Scientist: The target is a STAS domain-containing protein from Streptosporangiales, and the binder is a nanobody.

Target sequence: MTQPTPDPAAPAAGLRVEPLIGRTGFQATGEVNAVNRSMWESALDASVAAAGSGALAGPVVHLDLSELTRVDAGGAAAVAASAGRLGPDGRIVLHSPPPHLPRILDVLWPRVPGIEVEP

Starting nanobody: QGQLVESGGGLVQPGGSLRLSCADAGSSFSLYALAWYRQAPGKERELVARIESDGSTNYADFVKGRFTISRDNAKSTLYLQMNSLKPEDTAMYYCARIEDLGSIRILYWGQGTRVTVSA

Computed backbone of the complex, before any changes:
Amino acid sequence: MTQPTPDPAAPAAGLRVEPLIGRTGFQATGEVNAVNRSMWESALDASVAAAGSGALAGPVVHLDLSELTRVDAGGAAAVAASAGRLGPDGRIVLHSPPPHLPRILDVLWPRVPGIEVEP
Amino acid sequence: QGQLVESGGGLVQPGGSLRLSCADAGSSFSLYALAWYRQAPGKERELVARIESDGSTNYADFVKGRFTISRDNAKSTLYLQMNSLKPEDTAMYYCARIEDLGSIRILYWGQGTRVTVSA
């Protein structure tokens, strides 16, 4: 008997994450919603942990969001929380995010430092 | 190519000077905050200096006293005068246009110009 494997293409998941090569962080494909929130949060948690504190310039996490079409408010909250956990010298760099994500972050978390966008 | 084109990089001895330029073909140059960032091999990009649309400036701690950022809105050109160069200043230097959305920093990059400081 085999255990079911996660199916990143399944409609209920709707999200696929893949670690980046050469940089701390991941690429996300699909959308972030309540059904797949834990997958999104786990990828962020792992990235924050992997960023470490070994560099004097502070930790950096990169998110390639070029294939991500949507992020709900809960998904945005996870990004804000992750930025906070990196500390005052830390940064999360959002590469090509869906345009509504920076807007949600600005409206709901306007005081969280360290979020950068590369459109 | 992009809207930002850097020039002025090169090979220089420790203690030497270079002046970097960044031409912006965009029509709204005077409205934007602008910055120089750098990326040394194997490291993340880091802010070097930022200049606001009103001319006020901010420098990274490692740069104070050695580099001067300036802008010429009539020529749509950003400058970085680098004096007393050290080997640790060896990096690709990038011009950036910055649009702030509350606490979110949106960055548009040039292609970079290389600065090498070696004996």
């Amino acid at each position: 008997m085999t255990q079911p494997t996660p199916d990143p293409a399944a409609p209920a998941a709707g999200l696929r994450v893949e670690p980046l090569i050469g940089r701390t962080g991941f690429q996300a494909t699909g959308e972030v919603n309540a059904v797949n929130r834990s997958m999104w949060e786990s990828a962020l948690d792992a990235s924050v942990a992997a960023a470490g504190s070994g560099a004097l310039a502070g930790p950096v996490v990169h998110l390639d969001l070029s294939e991500l079409t949507r992020v709900d408010a809960g998904g945005a909250a996870a990004v804000a929380a992750s930025a906070g956990r990196l500390g005052p010298d830390g940064r999360i760099v959002l590469h090509s995010p869906p345009p509504h994500l920076p807007r949600i972050l600005d409206v709901l978390w306007p005081r969280v430092p360290g979020i950068e966008v590369e459109p | 190519q992009g809207q930002l084109v850097e020039s002025g990089g090169g090979l220089v001895q420790p203690g030497g000077s270079l002046r970097l330029s960044c031409a912006d073909a965009g029509s709204s140059f005077s409205l934007y905050a602008l910055a120089w960032y750098r990326q040394a091999p194997g490291k993340e990009r880091e802010l070097v200096a930022r200049i606001e649309s009103d001319g006020s400036t901010n420098y990274a701690d490692f740069v104070k006293g050695r580099f001067t950022i300036s802008r010429d809105n009539a020529k749509s050109t950003l400058y970085l005068q680098m004096n007393s160069l050290k080997p640790e200043d060896t990096a690709m230097y990038y011009c950036a246009r910055i649009e702030d959305l509350g606490s979110i920093r949106i960055l548009y990059w040039g292609q970079g110009t290389r600065v090498t400081v070696s004996a």

Where do they meet?

Colleague: At target strand residues V60, H62, R91 and I115 to E118, helix residues P102, R103, L105 and D106, and loop residues P110, V112 and P119. Numbering is sequential along each chain. The nanobody's CDR3 pairs its backbone with the target's last strand, while framework E44, R45 and W109 add contacts. All structures and outcomes here are computational estimates, and none has been measured.

Scientist: Call the best design so far the template. How does the I104W mutant rank against it?

Colleague: Far below, in the predictions. CDR3's I104 nestles against target L105, D106 and I115. The mutant cannot be placed reliably, perhaps because tryptophan is too bulky there.

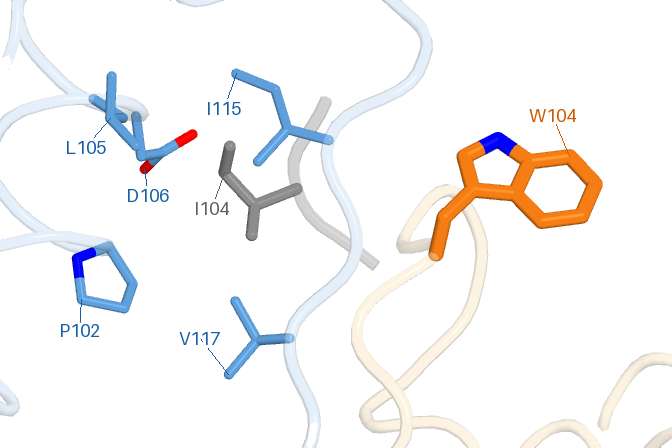
I104W laid onto the template's pose, with the old side chain gray, the new one orange, and target P102, L105, D106, I115 and V117 blue. These views use one predicted model apiece and draw its polar contacts as dashes; some don't hold up in repeat predictions, and the text doesn't count them.

Scientist: Would binding suffer with S103T?

Colleague: No, it is predicted to improve, and this becomes the template. Serine and threonine at this CDR3 position both hydrogen-bond to the backbone of target P110 and V112, so the contacts leave the gain unexplained.

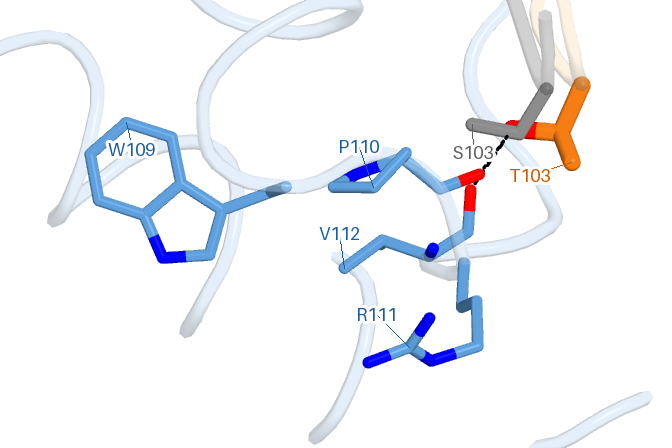
S103T beside target W109, P110, R111 and V112.

Scientist: If we swap in L107F, does the binder hold on differently?

Colleague: Yes, its modelled hold improves, and the change stays. Both CDR3 residues lie against target E116 and bond backbone to backbone with V117. The ring may cover E116's carbon chain better, although binder R105 loses a salt bridge to that glutamate.

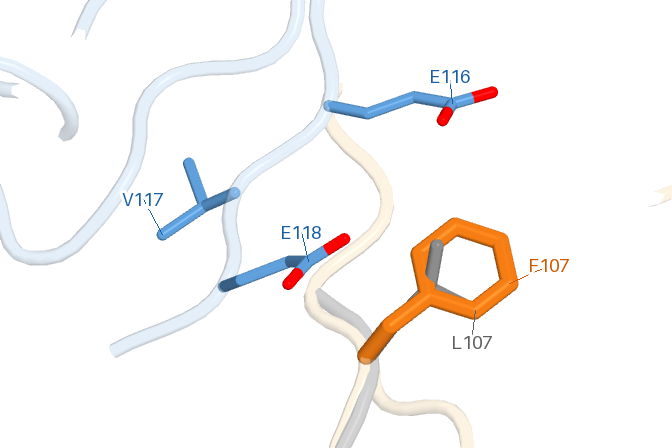
L107F beside target E116, V117 and E118.

Scientist: With I104V, is binding tightened or loosened?

Colleague: Greatly loosened, by prediction. In this template, isoleucine touches target P102, L105, D106 and I115. Valine keeps P102 and I115 and adds V117, but loses L105 and D106, while neighbouring binder contacts rearrange. One carbon shorter, it may bridge helix and strand poorly.

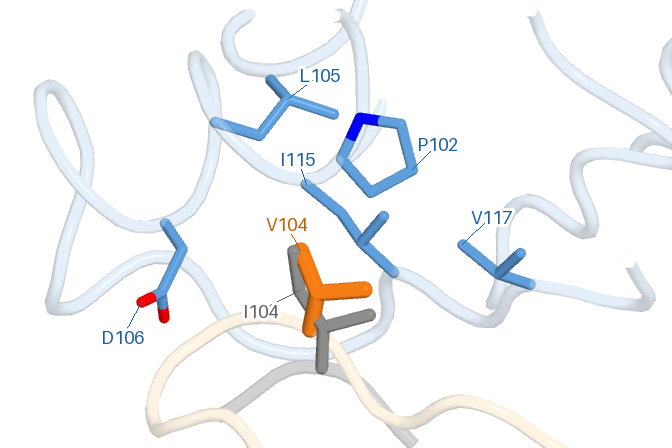
I104V among target P102, L105, D106, I115 and V117.

Scientist: How does I104A compare with the template in affinity?

Colleague: It is expected to fall far short, and no dependable bound structure emerges. A lone methyl group probably leaves empty much of the space isoleucine fills between the target's helix and I115.

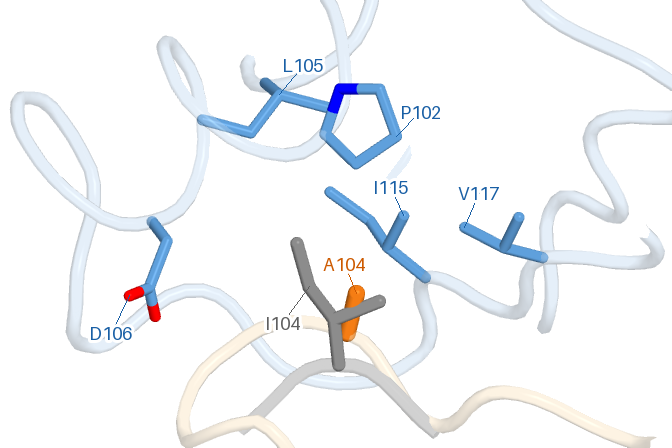
I104A among target P102, L105, D106, I115 and V117.

Scientist: Where does L34V rank?

Colleague: About level in predicted binding, so the template stands. Neither side chain at this CDR1 position makes lasting contact with the target.

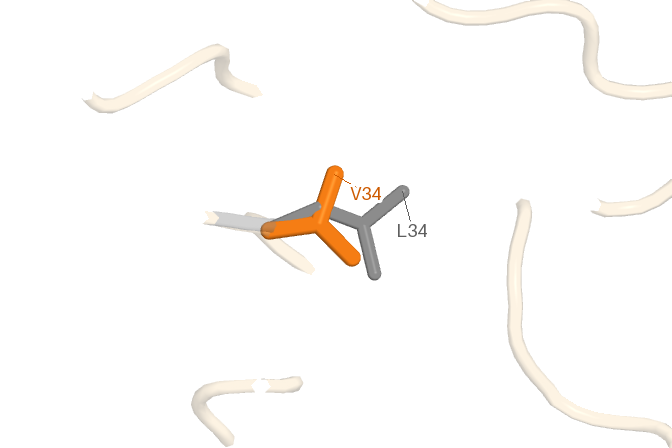
L34V, with no target residue near enough to draw.

Scientist: Would L101F, G102N and R105W together hurt binding?

Colleague: Yes, badly, according to the predictions. In the template's CDR3, L101 rests on target P102 and D106, G102 grazes D106, and R105 makes backbone bonds with I115 and V117. The mutant has no trustworthy placement. Added bulk may crowd the loop, but no single change can be blamed.

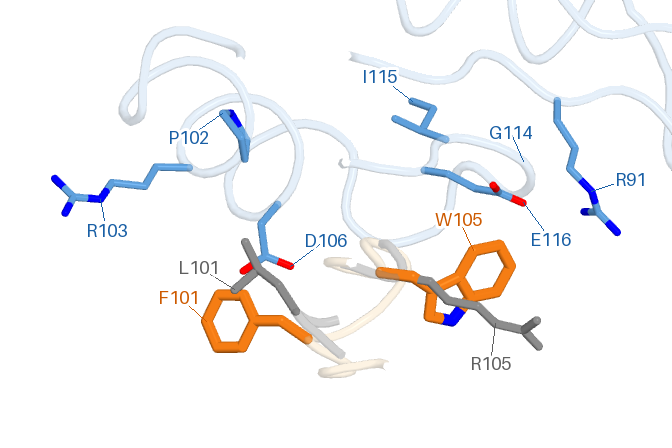
R105W and L101F near target R91, P102, R103, D106, I115 and E116.

Scientist: Does S28G alter the binder's hold?

Colleague: Not really, as modelled, and it is not kept. This CDR1 position has no consistent target contact before or after, although binder E44 gains packing against target H62.

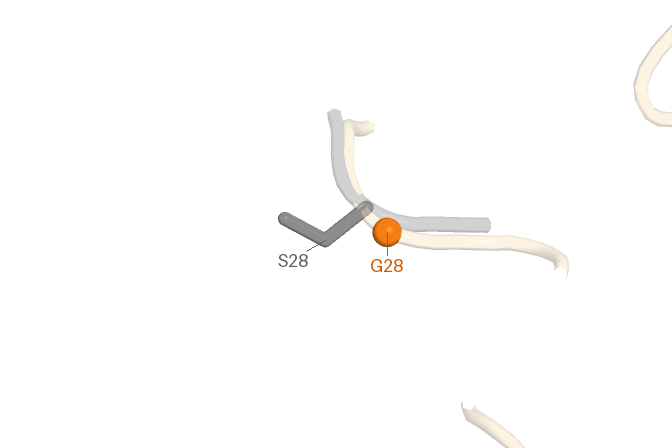
S28G, with no target residue close enough to show.

Scientist: Do L34V, S56G and D100R together tighten or loosen binding?

Colleague: They are predicted to tighten it, and all three enter the template. They sit in CDR1, CDR2 and CDR3 respectively, and none steadily touches the target before or after. Elsewhere, binder T103 loses its bond to target V112, I104 its packing on L105, and R105 its backbone bond to I115. These contacts don't explain the gain, and no one change can take the credit.

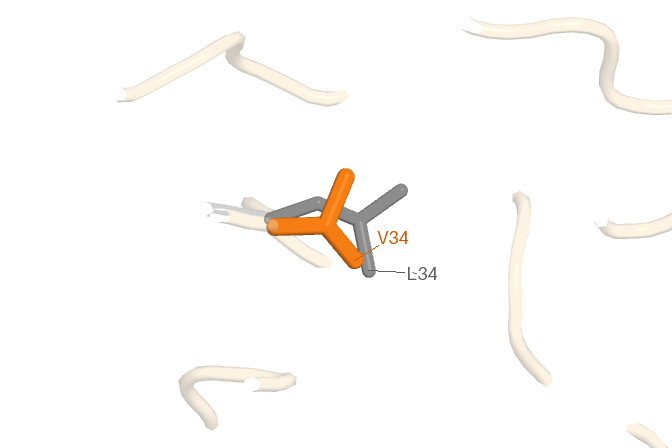
L34V, with no target residue within drawing range.

Scientist: How does the affinity of I104F compare?

Colleague: Its computed affinity falls far short. Isoleucine now sits against target P102, D106 and I115, whereas phenylalanine yields no convincing complex. Being hydrophobic seems insufficient here without a matching size and shape.

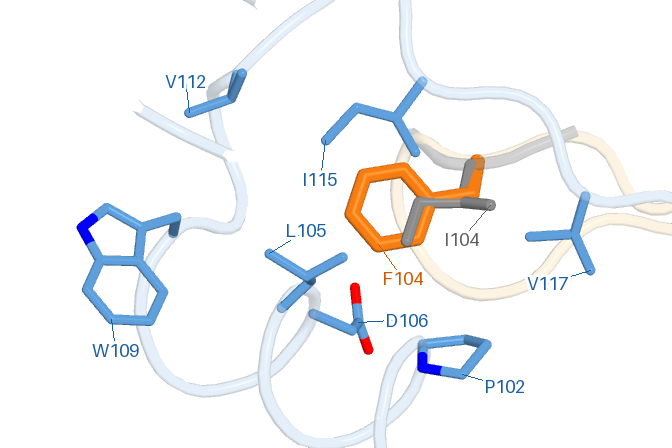
I104F among target P102, L105, D106, W109, V112, I115 and V117.

Scientist: How should S30A be ranked?

Colleague: Roughly level in the predictions, so serine stays. This CDR1 residue has no stable target contact with or without its hydroxyl.

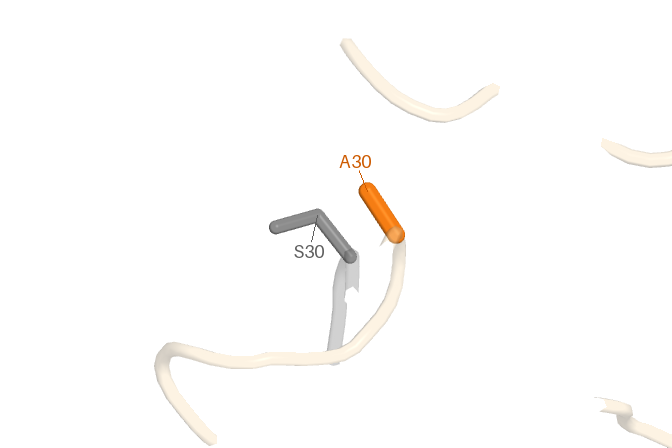
S30A, with no target residue near enough to appear.

Scientist: Would binding suffer on going back with T103S?

Colleague: No, it is expected to hold steady, and the template keeps threonine. Serine retains the hydrogen bond to the backbone of target P110 and adds one to V112. In this background, the shared hydroxyl appears to be enough.

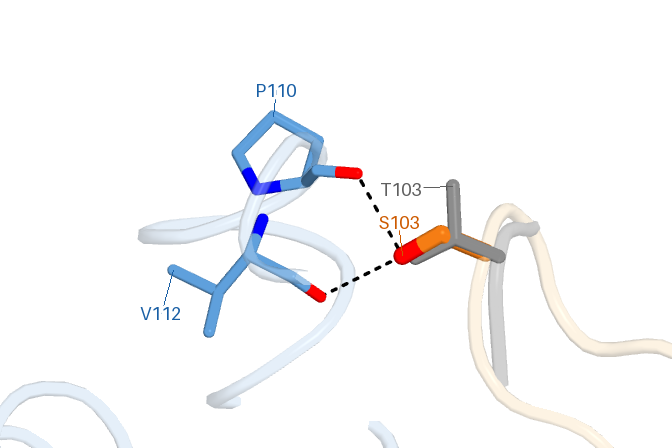
T103S beside target P110 and V112.

Scientist: If we swap in R105I, does the hold change?

Colleague: Yes, the modelled hold weakens. Yet the backbone bond to target V117 survives, the one to I115 returns, and binder T103 regains its bond to V112, so contacts don't account for it. Losing a positive charge near target E116 is one possible cause.

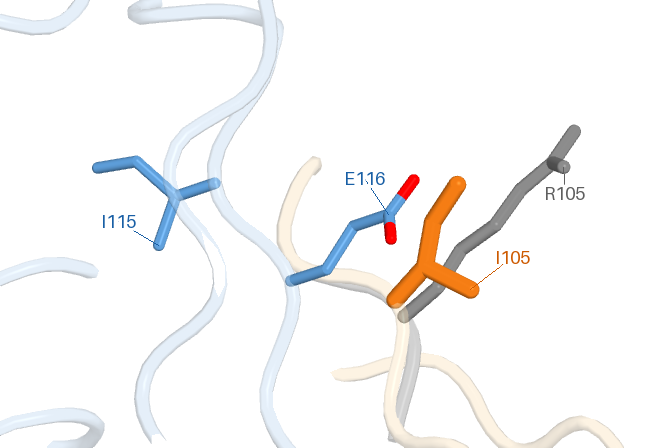
R105I beside target I115 and E116.

Scientist: Is binding tighter or looser with L101F alone?

Colleague: Looser, by prediction. Both side chains lean on target P102, R103 and D106. Binder T103 gains packing on target P110, but I104 loses contact with D106, which suggests the ring disturbs how the loop sits on the helix.

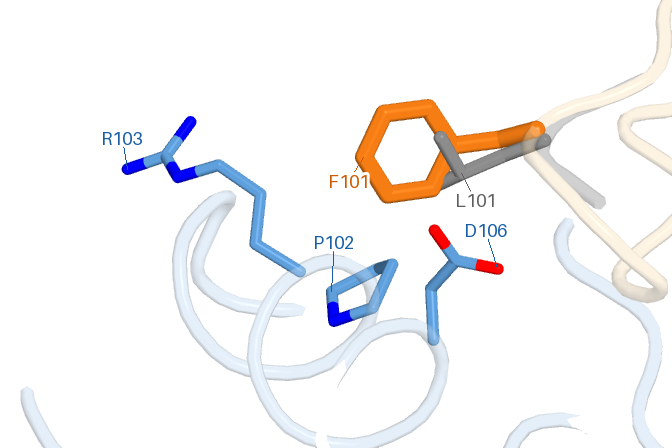
L101F against target P102, R103 and D106.

Scientist: How does F107V compare in affinity?

Colleague: It is predicted to fall short. Valine still touches target E116 and bonds to V117's backbone, but probably covers less surface. Among other shifts, binder R105 comes close to the similarly positive target R91, and binder E44 loses packing on V60, either of which may contribute.

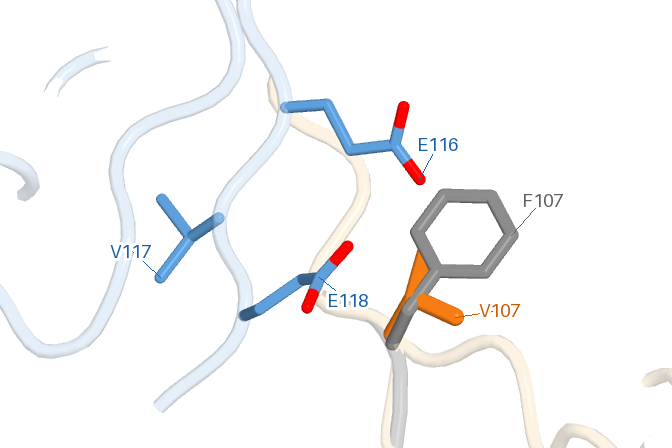
F107V beside target E116, V117 and E118.

Scientist: Where does a mutant with G102P, R105F and F107V rank?

Colleague: Far below the template, as computed, with no reliable bound arrangement. In the template, G102 brushes target D106, while R105 and F107 pair with V117's backbone. Proline may restrict the loop, and F107V is unfavorable alone, but their shares cannot be separated from that of R105F.

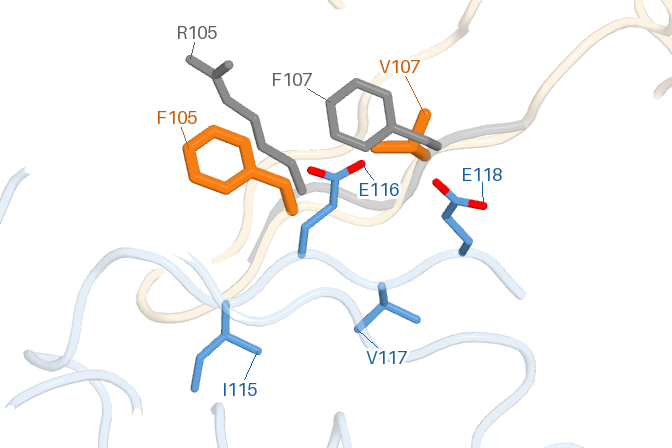
R105F and F107V along target I115, E116, V117 and E118.

Scientist: Would binding suffer with L101V, G102A and Y108N?

Colleague: Yes, the predicted loss is large, and the binder's position becomes uncertain. The template's L101 and G102 meet the target helix, and its CDR3 Y108 lies on target P119. Shrinking two packing residues while stiffening the glycine position may unsettle both ends of this stretch.

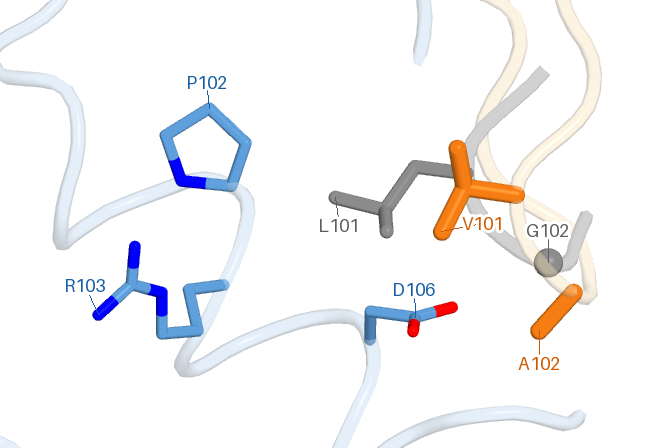
L101V and G102A near target P102, R103 and D106.

Scientist: Does the binder hold on differently with G102K?

Colleague: Yes, less well in the model. Glycine only skims target D106, whereas lysine makes a backbone hydrogen bond with it. Binder T103 also bonds to D106, and I104 regains target L105. Those added contacts don't explain a loss; perhaps the loop prefers glycine's backbone freedom.

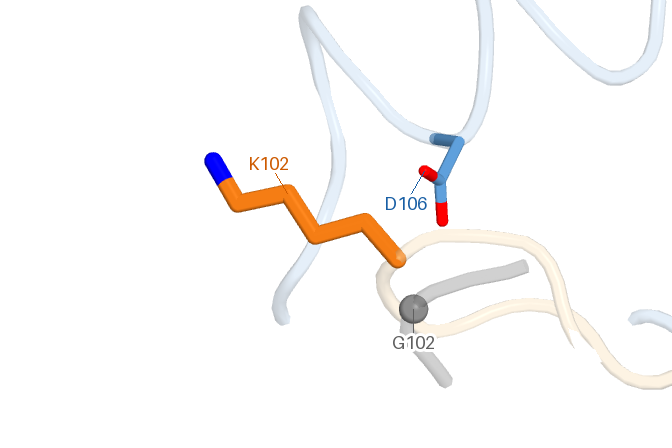
G102K beside target D106.

Scientist: With L101A, R105G and Y108L, is binding tightened or loosened?

Colleague: Sharply loosened, the predictions say, leaving no credible complex. The template uses L101 against the target helix, R105 for pairing with V117, and Y108 against P119. Less packing and a floppier strand could both matter, though this mutant isolates neither.

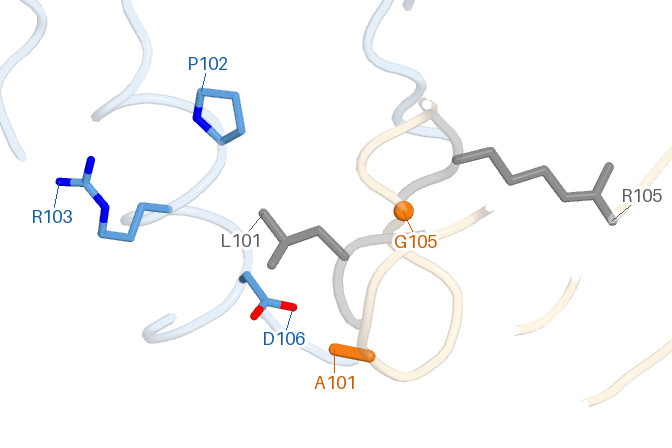
R105G and L101A near target P102, R103 and D106.

Scientist: Which design is best overall?

Colleague: The one carrying L34V, S56G, D100R, S103T and L107F. It is predicted to bind far better than the start, with a confidently modelled interface.

Final sequence: QGQLVESGGGLVQPGGSLRLSCADAGSSFSLYAVAWYRQAPGKERELVARIESDGGTNYADFVKGRFTISRDNAKSTLYLQMNSLKPEDTAMYYCARIERLGTIRIFYWGQGTRVTVSA

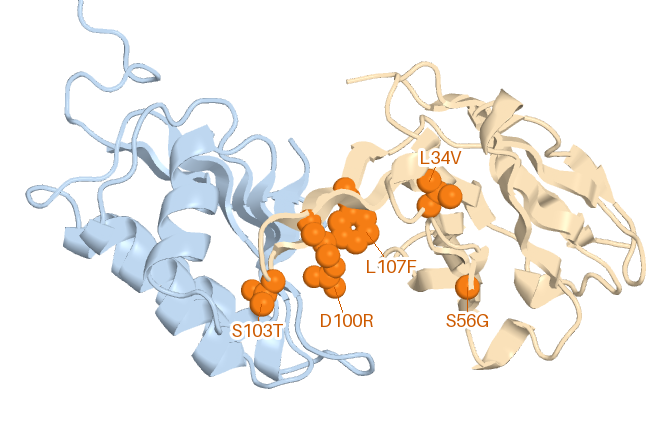
The final complex, with the target pale blue, the binder pale orange, and side chains that differ from the start as orange spheres.

Scientist: So what does this target want from a binder?

Colleague: The predictions favor a CDR3 that pairs with the backbone of target V117, through binder R105 and F107, and also covers the neighbouring helix. Binder position 104 looks especially demanding: isoleucine fits between helix and strand, and every smaller or aromatic replacement tried fares far worse.

Elsewhere in the binder, they favor leucine over phenylalanine at 101, glycine at 102, arginine over isoleucine at 105, and phenylalanine over leucine or valine at 107. Position 103 offers a small hydroxyl side chain to target P110, with threonine at least as good as serine. Binder I106 and Y108 cover target P119, while framework W109 meets E118 and E44 meets V60 and H62, though none of those four is changed alone.

The single CDR1 changes make little predicted difference, yet one combination outside the contacts helps. What the predictions discourage is resizing I104, replacing G102, or changing several contacting CDR3 residues at once.